The target was 8-oxo-dGTP diphosphatase from the Terrabacteria group, with the sequence: MKAINVVGAVIQNEQGEILCALRSSTMSMPNLWEFPGGKIKEGEAPEEALVREIQEELGCRLQVGELVANIVHEYPTIKVRLLTYHAKIIEGEPKALEHAELRWVSKDHLTSIEWAPADLPTVARVVE

The starting antibody Fv, numbered sequentially along its heavy (H:) and light (L:) chains, was: VH: QVQLVQSGAEVKKPGSSVKVSCKASGYSFTDSSINWVRQAPGQGLEYLGIILPKKDDINYNEKFKGRVTITADKSTSTAYMELSSLRSEDTAVYYCARRPTLIGGSPDNTEVWGQGTMVTVSS VL: DVVMTQSPLSLPVTLGQPASISCRSSQSLVDPFNAGLVYWFQQRPGQSPRRLIYQVSIRASGVPDRFSGSGSGTDFTLKISRVEAEDVGVYYCMQGVDANPTFGQGTKLEIK

All structures and binding effects described here were computed, and experiments might tell a different story.

The first variant, L:Q55Y, was a far poorer predicted binder than the starting Fv, which remained the working design. In CDR-L2, L:Gln55 had hydrogen-bonded to target Glu114 and the Trp115 backbone while resting against Pro117. With tyrosine, no reliable binding mode emerged. The bulky ring probably could not reproduce the bonding geometry of the smaller, flexible amide.

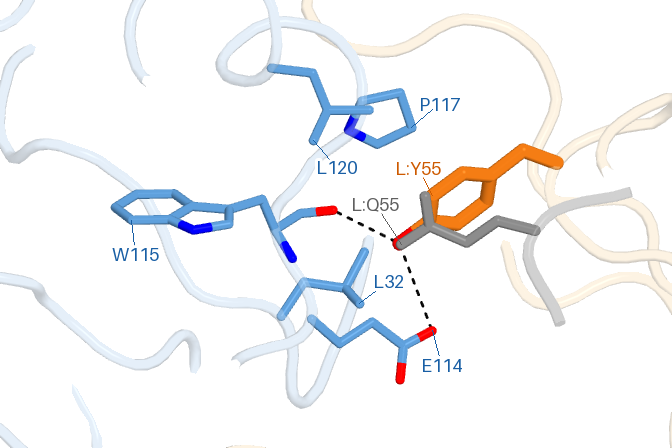
L:Q55Y is shown with the old side chain in gray, the new one in orange, and target residues including Glu114, Trp115 and Pro117 in blue. Here and below, any dashes link polar atoms that lie close in one sampled model; the text goes by what most predictions agree on, which may be fewer bonds.

Combining H:I50L/L:Y54N was predicted to diminish binding sharply. H:Ile50 in CDR-H2 had only grazed target Ser25 and Asn31, whereas the framework residue L:Tyr54 had lain against Glu114. The variant could not be placed on the target with confidence. Altered branching at one site or loss of the ring at the other might have been responsible.

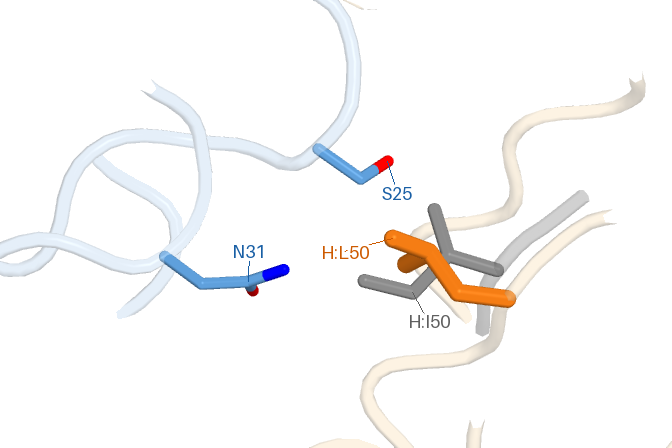
H:I50L is shown beside target Ser25 and Asn31.

H:K55I, in CDR-H2, was expected to hurt. Lysine had made marginal contact with target Ala96 and Ala100, and isoleucine settled more closely against Ala100. That added packing did not explain the result, although a branched hydrophobic residue may have suited this edge of the interface less than a long, charged one.

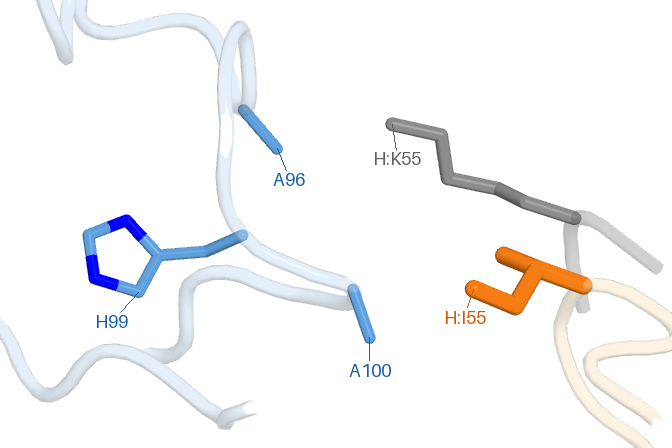
H:K55I is shown near target Ala96, His99 and Ala100.

The pair H:I58H/H:P107E left predicted binding essentially unchanged and was not kept. In CDR-H2, histidine brushed target Ser25 and Thr26 just as isoleucine had, and in CDR-H3 neither proline nor glutamate held a lasting contact. Both side chains appeared too peripheral for these changes in chemistry to matter.

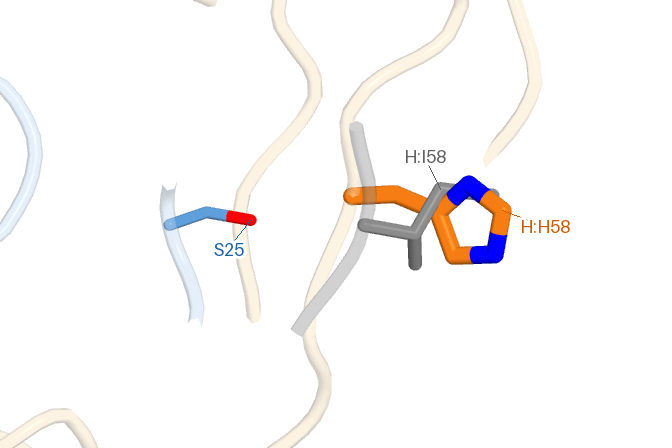
H:I58H is shown next to target Ser25.

H:L102V/L:F33Y was expected neither to help nor to hurt, and was set aside. In CDR-H3, H:Val102 remained loosely associated with target Arg103 and Ile113. In CDR-L1, L:Phe33 had packed against target Val6 and Val80; tyrosine kept Val6, exchanged Val80 for Ala118, and made a hydrogen bond through its backbone to Tyr75. Either aromatic ring seemed able to cover this hydrophobic patch.

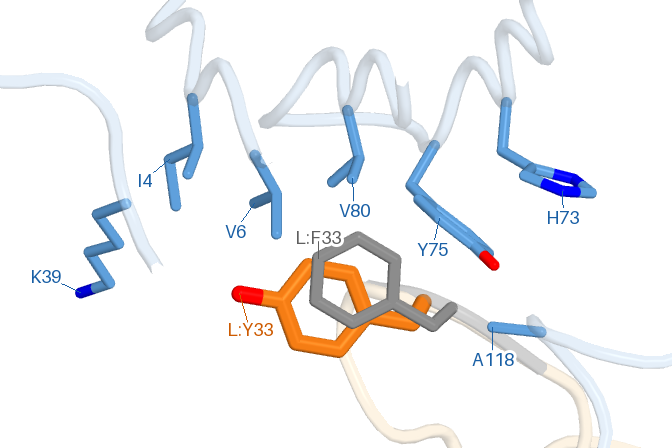
L:F33Y is shown among target residues including Val6, Tyr75, Val80 and Ala118.

The framework edit L:Y54F gave a comparable predicted binder and was not adopted. Phenylalanine lay against target Glu114 as tyrosine had, suggesting that the hydroxyl was dispensable as long as the ring remained. Elsewhere, H:Ile103 gained contact with target Glu114, while H:Thr101 lost its packing against target Leu22.

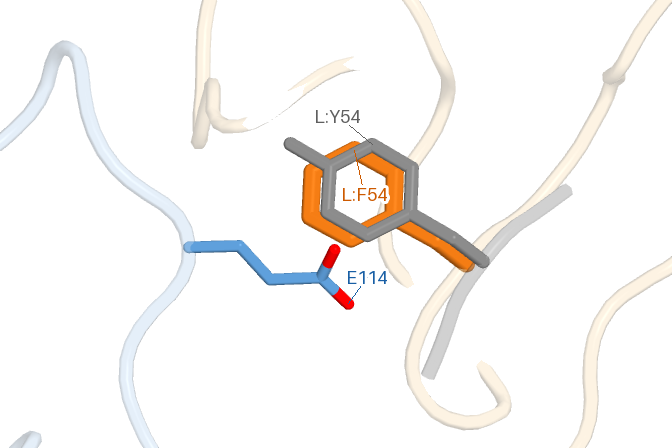
L:Y54F is shown beside target Glu114.

With L:Y39H in CDR-L1, the Fv was expected to be a weaker binder. Tyrosine had hydrogen-bonded to target Glu114, which histidine scarcely reached. H:Ile50 gained packing against target Asn31, and H:Thr101 lost it against target Leu22. The shorter side chain probably could not bring a donor close enough to the carboxylate.

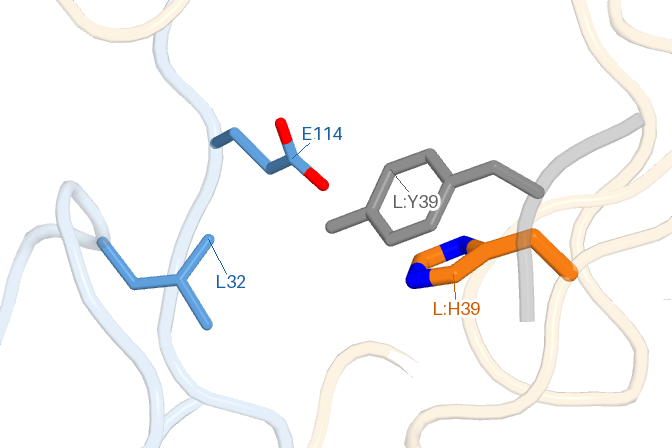
L:Y39H is shown with target Leu32 and Glu114.

H:L102A made little difference to predicted binding, and leucine was retained. It had only skimmed target Trp33, Arg103 and Ile113, and alanine was similarly loose beside Arg103, Ser112 and Ile113. That most of the side chain could be removed suggested that leucine contributed little at this CDR-H3 position.

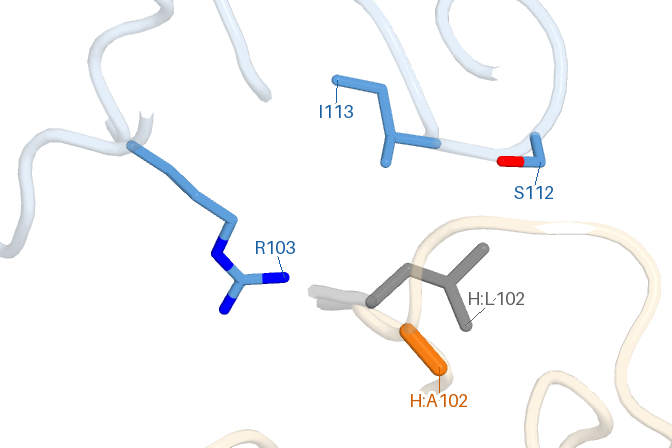
H:L102A is shown near target Arg103, Ser112 and Ile113.

H:I50D was expected to hurt severely. No dependable complex was obtained, a loss that isoleucine's faint contacts with target Ser25 and Asn31 could not account for. Since the earlier variant containing leucine here had also fared badly, isoleucine's particular shape may have supported the surrounding loops, although only the aspartate edit was tested alone.

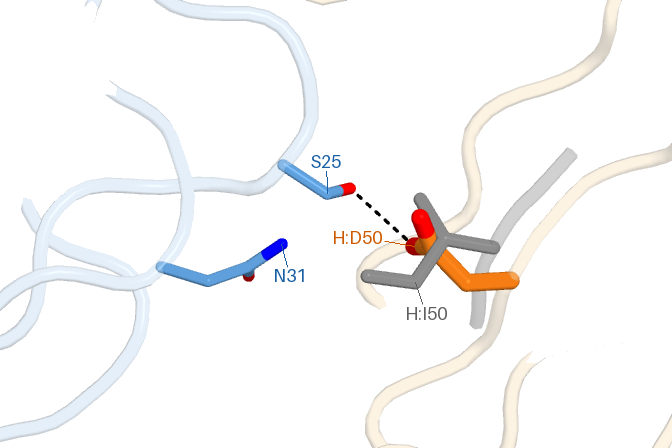
H:I50D is shown with target Ser25 and Asn31.

Predicted binding held steady with L:P32R in CDR-L1, which was not carried forward. Proline had lightly touched target His73, Tyr75 and Val80. Arginine reached out to form a salt bridge with target Glu34 but also approached Arg23, so attraction and repulsion may have cancelled.

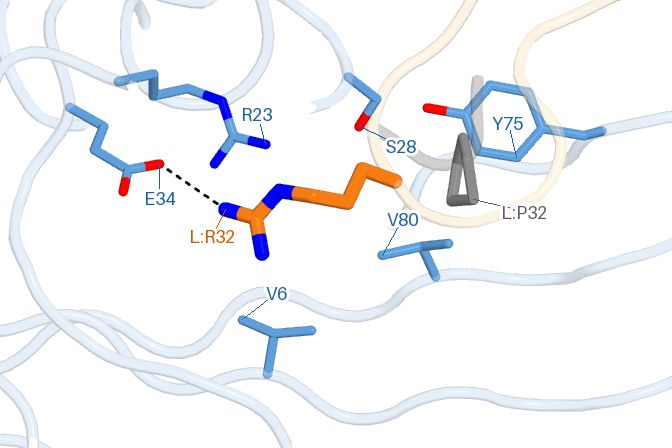
L:P32R is shown amid target residues including Arg23, Glu34, Tyr75 and Val80.

L:A35P/L:I58N was neither a better nor a poorer predicted binder, so the working design stayed as it was. In CDR-L1, the new proline met target Pro117, where alanine had made no stable contact. Position L:58 in CDR-L2 stayed unengaged with either residue. The added packing apparently counted for little in this combination.

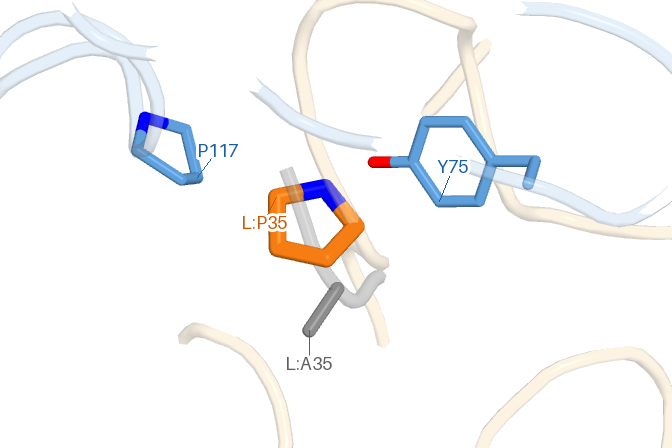
L:A35P is shown near target Tyr75 and Pro117.

H:L102F was predicted to boost binding and entered the working design. Where leucine had made only glancing contacts, phenylalanine packed against target Arg103, Val105 and Ile113. Its broad ring probably spanned the gap to a surface formed by the two aliphatic residues and the arginine side chain. This would also explain why leucine, valine and alanine, all smaller, had seemed interchangeable.

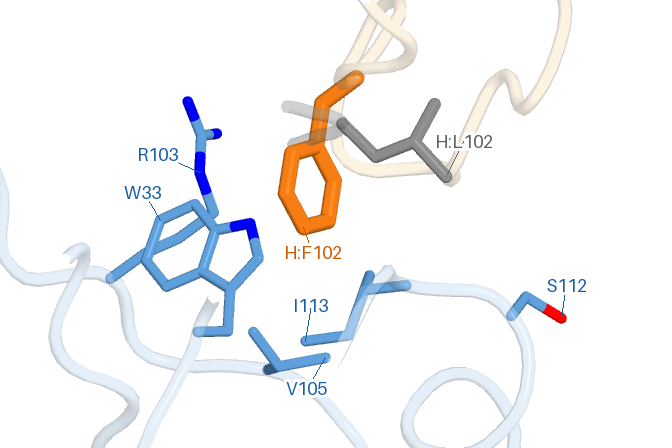
H:L102F is shown with target Trp33, Arg103, Val105, Ser112 and Ile113.

The neighbouring edit H:T101L gave a better predicted binder and was also kept. Threonine had engaged the target in the starting Fv but had no persistent contact in the working design. Leucine restored both the packing against target Leu22 and the hydrogen bond from its own backbone to Trp33, while H:Arg99 gained a bond to the backbone of target Asn31. A larger nonpolar side chain plausibly matched Leu22 better and steadied CDR-H3.

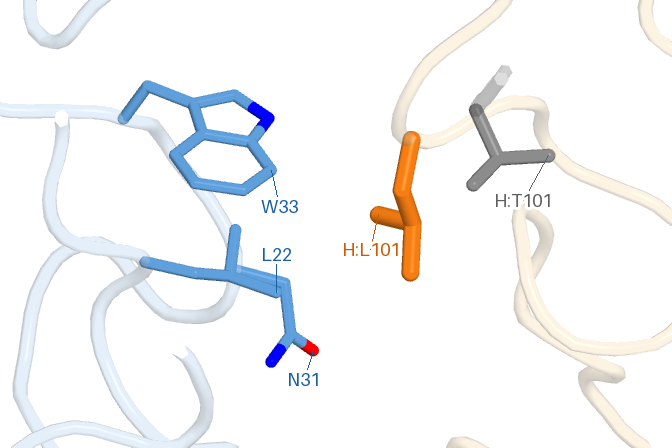
H:T101L is shown beside target Leu22, Asn31 and Trp33.

L:P32E had no appreciable effect on predicted binding and was dropped. In the working design, proline now rested on target Val80 and accepted a backbone hydrogen bond from Tyr75, whereas glutamate merely brushed Val80. The lost contacts did not explain the neutral outcome, but together with the arginine variant it suggested a position tolerant of either charge.

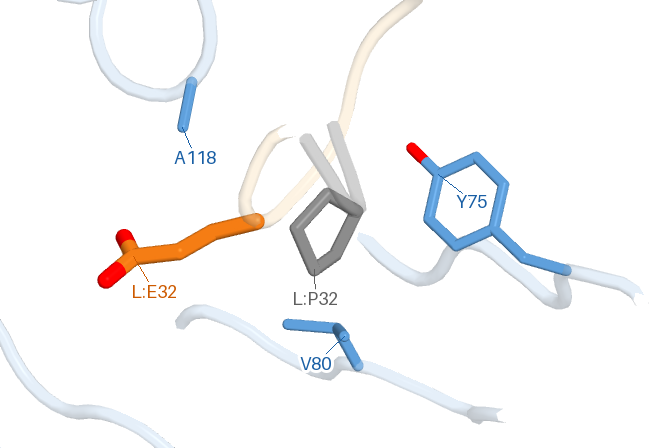
L:P32E is shown near target Tyr75, Val80 and Ala118.

H:K55R/L:G96N was expected to be a stronger binder and became the working design. In CDR-H2, lysine had hardly touched target Ala100, while arginine hydrogen-bonded to the backbones of His99 and Ala100, a role suited to its several donors. In CDR-L3, glycine had only skirted target Met29 and Pro30; asparagine packed against Pro30, as did L:Ala99. Either edit, or both, could have supplied the gain.

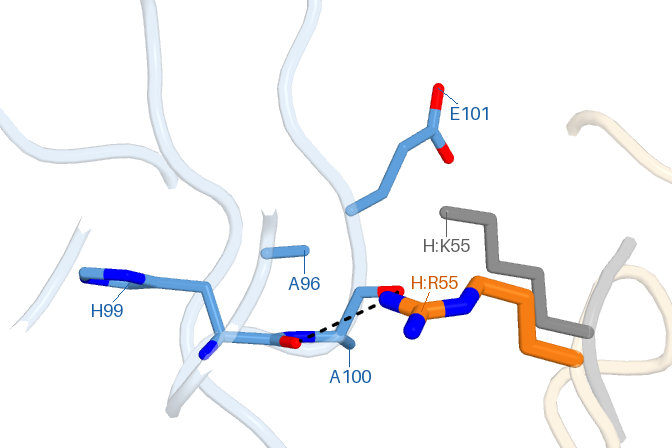
H:K55R is shown with target Ala96, His99, Ala100 and Glu101.

H:I103P, in CDR-H3, was predicted to bind about as well as the working design and was not retained. Both isoleucine and proline lay against target Ser112. The loop seemed to accept proline's restricted backbone, and a compact nonpolar side chain apparently sufficed for this contact.

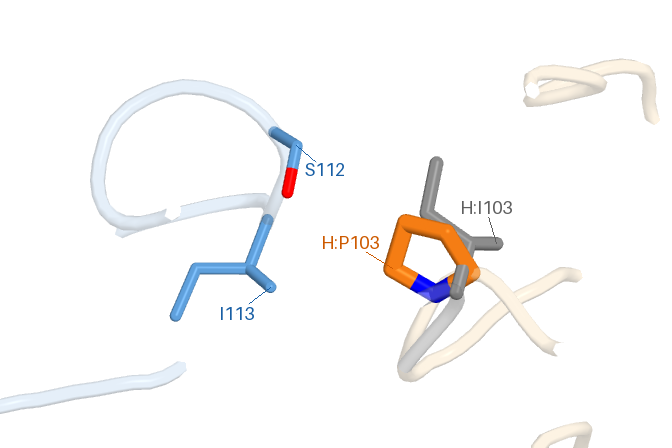
H:I103P is shown beside target Ser112 and Ile113.

H:R99H/L:P101Y was a much poorer predicted binder. In CDR-H3, H:Arg99 had linked two parts of the target, bonding to the Asn31 backbone and forming a salt bridge with Glu114; L:Pro101 in CDR-L3 had no regular target contact. The variant yielded no trustworthy bound structure. Histidine probably lacked arginine's reach and charge, but replacing proline with tyrosine might also have distorted CDR-L3.

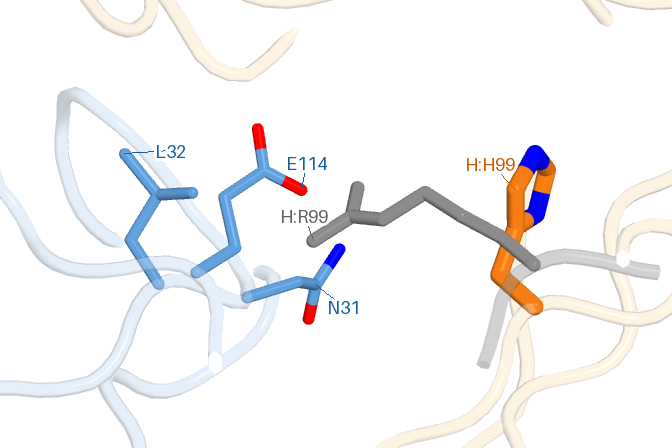
H:R99H is shown with target Asn31, Leu32 and Glu114.

The best design overall carried H:K55R/H:T101L/H:L102F/L:G96N. It had a confidently modelled interface and was expected to be a far stronger binder than the starting Fv.

Its sequence was: VH: QVQLVQSGAEVKKPGSSVKVSCKASGYSFTDSSINWVRQAPGQGLEYLGIILPKRDDINYNEKFKGRVTITADKSTSTAYMELSSLRSEDTAVYYCARRPLFIGGSPDNTEVWGQGTMVTVSS VL: DVVMTQSPLSLPVTLGQPASISCRSSQSLVDPFNAGLVYWFQQRPGQSPRRLIYQVSIRASGVPDRFSGSGSGTDFTLKISRVEAEDVGVYYCMQNVDANPTFGQGTKLEIK

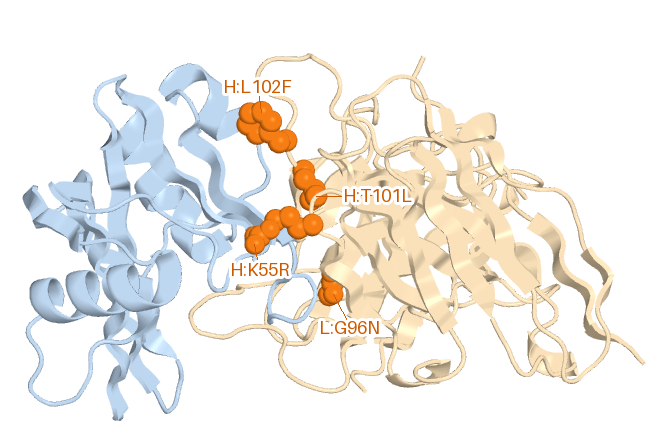
The whole final complex is shown with the target in pale blue, the binder in pale orange, and side chains that differ from the start as orange spheres.

Taken together, the predictions favored substantial nonpolar side chains in CDR-H3: leucine at H:101 against target Leu22, and phenylalanine at H:102 against target Arg103, Val105 and Ile113. Around target Glu114 they favored polar partners of suitable reach, namely glutamine at L:55 and probably arginine at H:99, with an aromatic ring alongside at L:54. Tyrosine was preferred to histidine at L:39, although its hydrogen bond was not among the final contacts. Arginine at H:55, bonding to the target backbone, and asparagine at L:96, against target Pro30, were favored as a pair. The modelled interface also rested on contacts never tested individually, including H:Lys54 with target Glu101, H:Asp57 with target Ser25, L:Phe33 with target Val6, and L:Leu37 with target Met29, Leu32 and Pro117.

The predictions argued against disturbing the hydrogen-bonding partners of target Glu114, placing aspartate at H:50, or putting isoleucine at H:55. They offered no reward for charge at L:32, even when it created a salt bridge.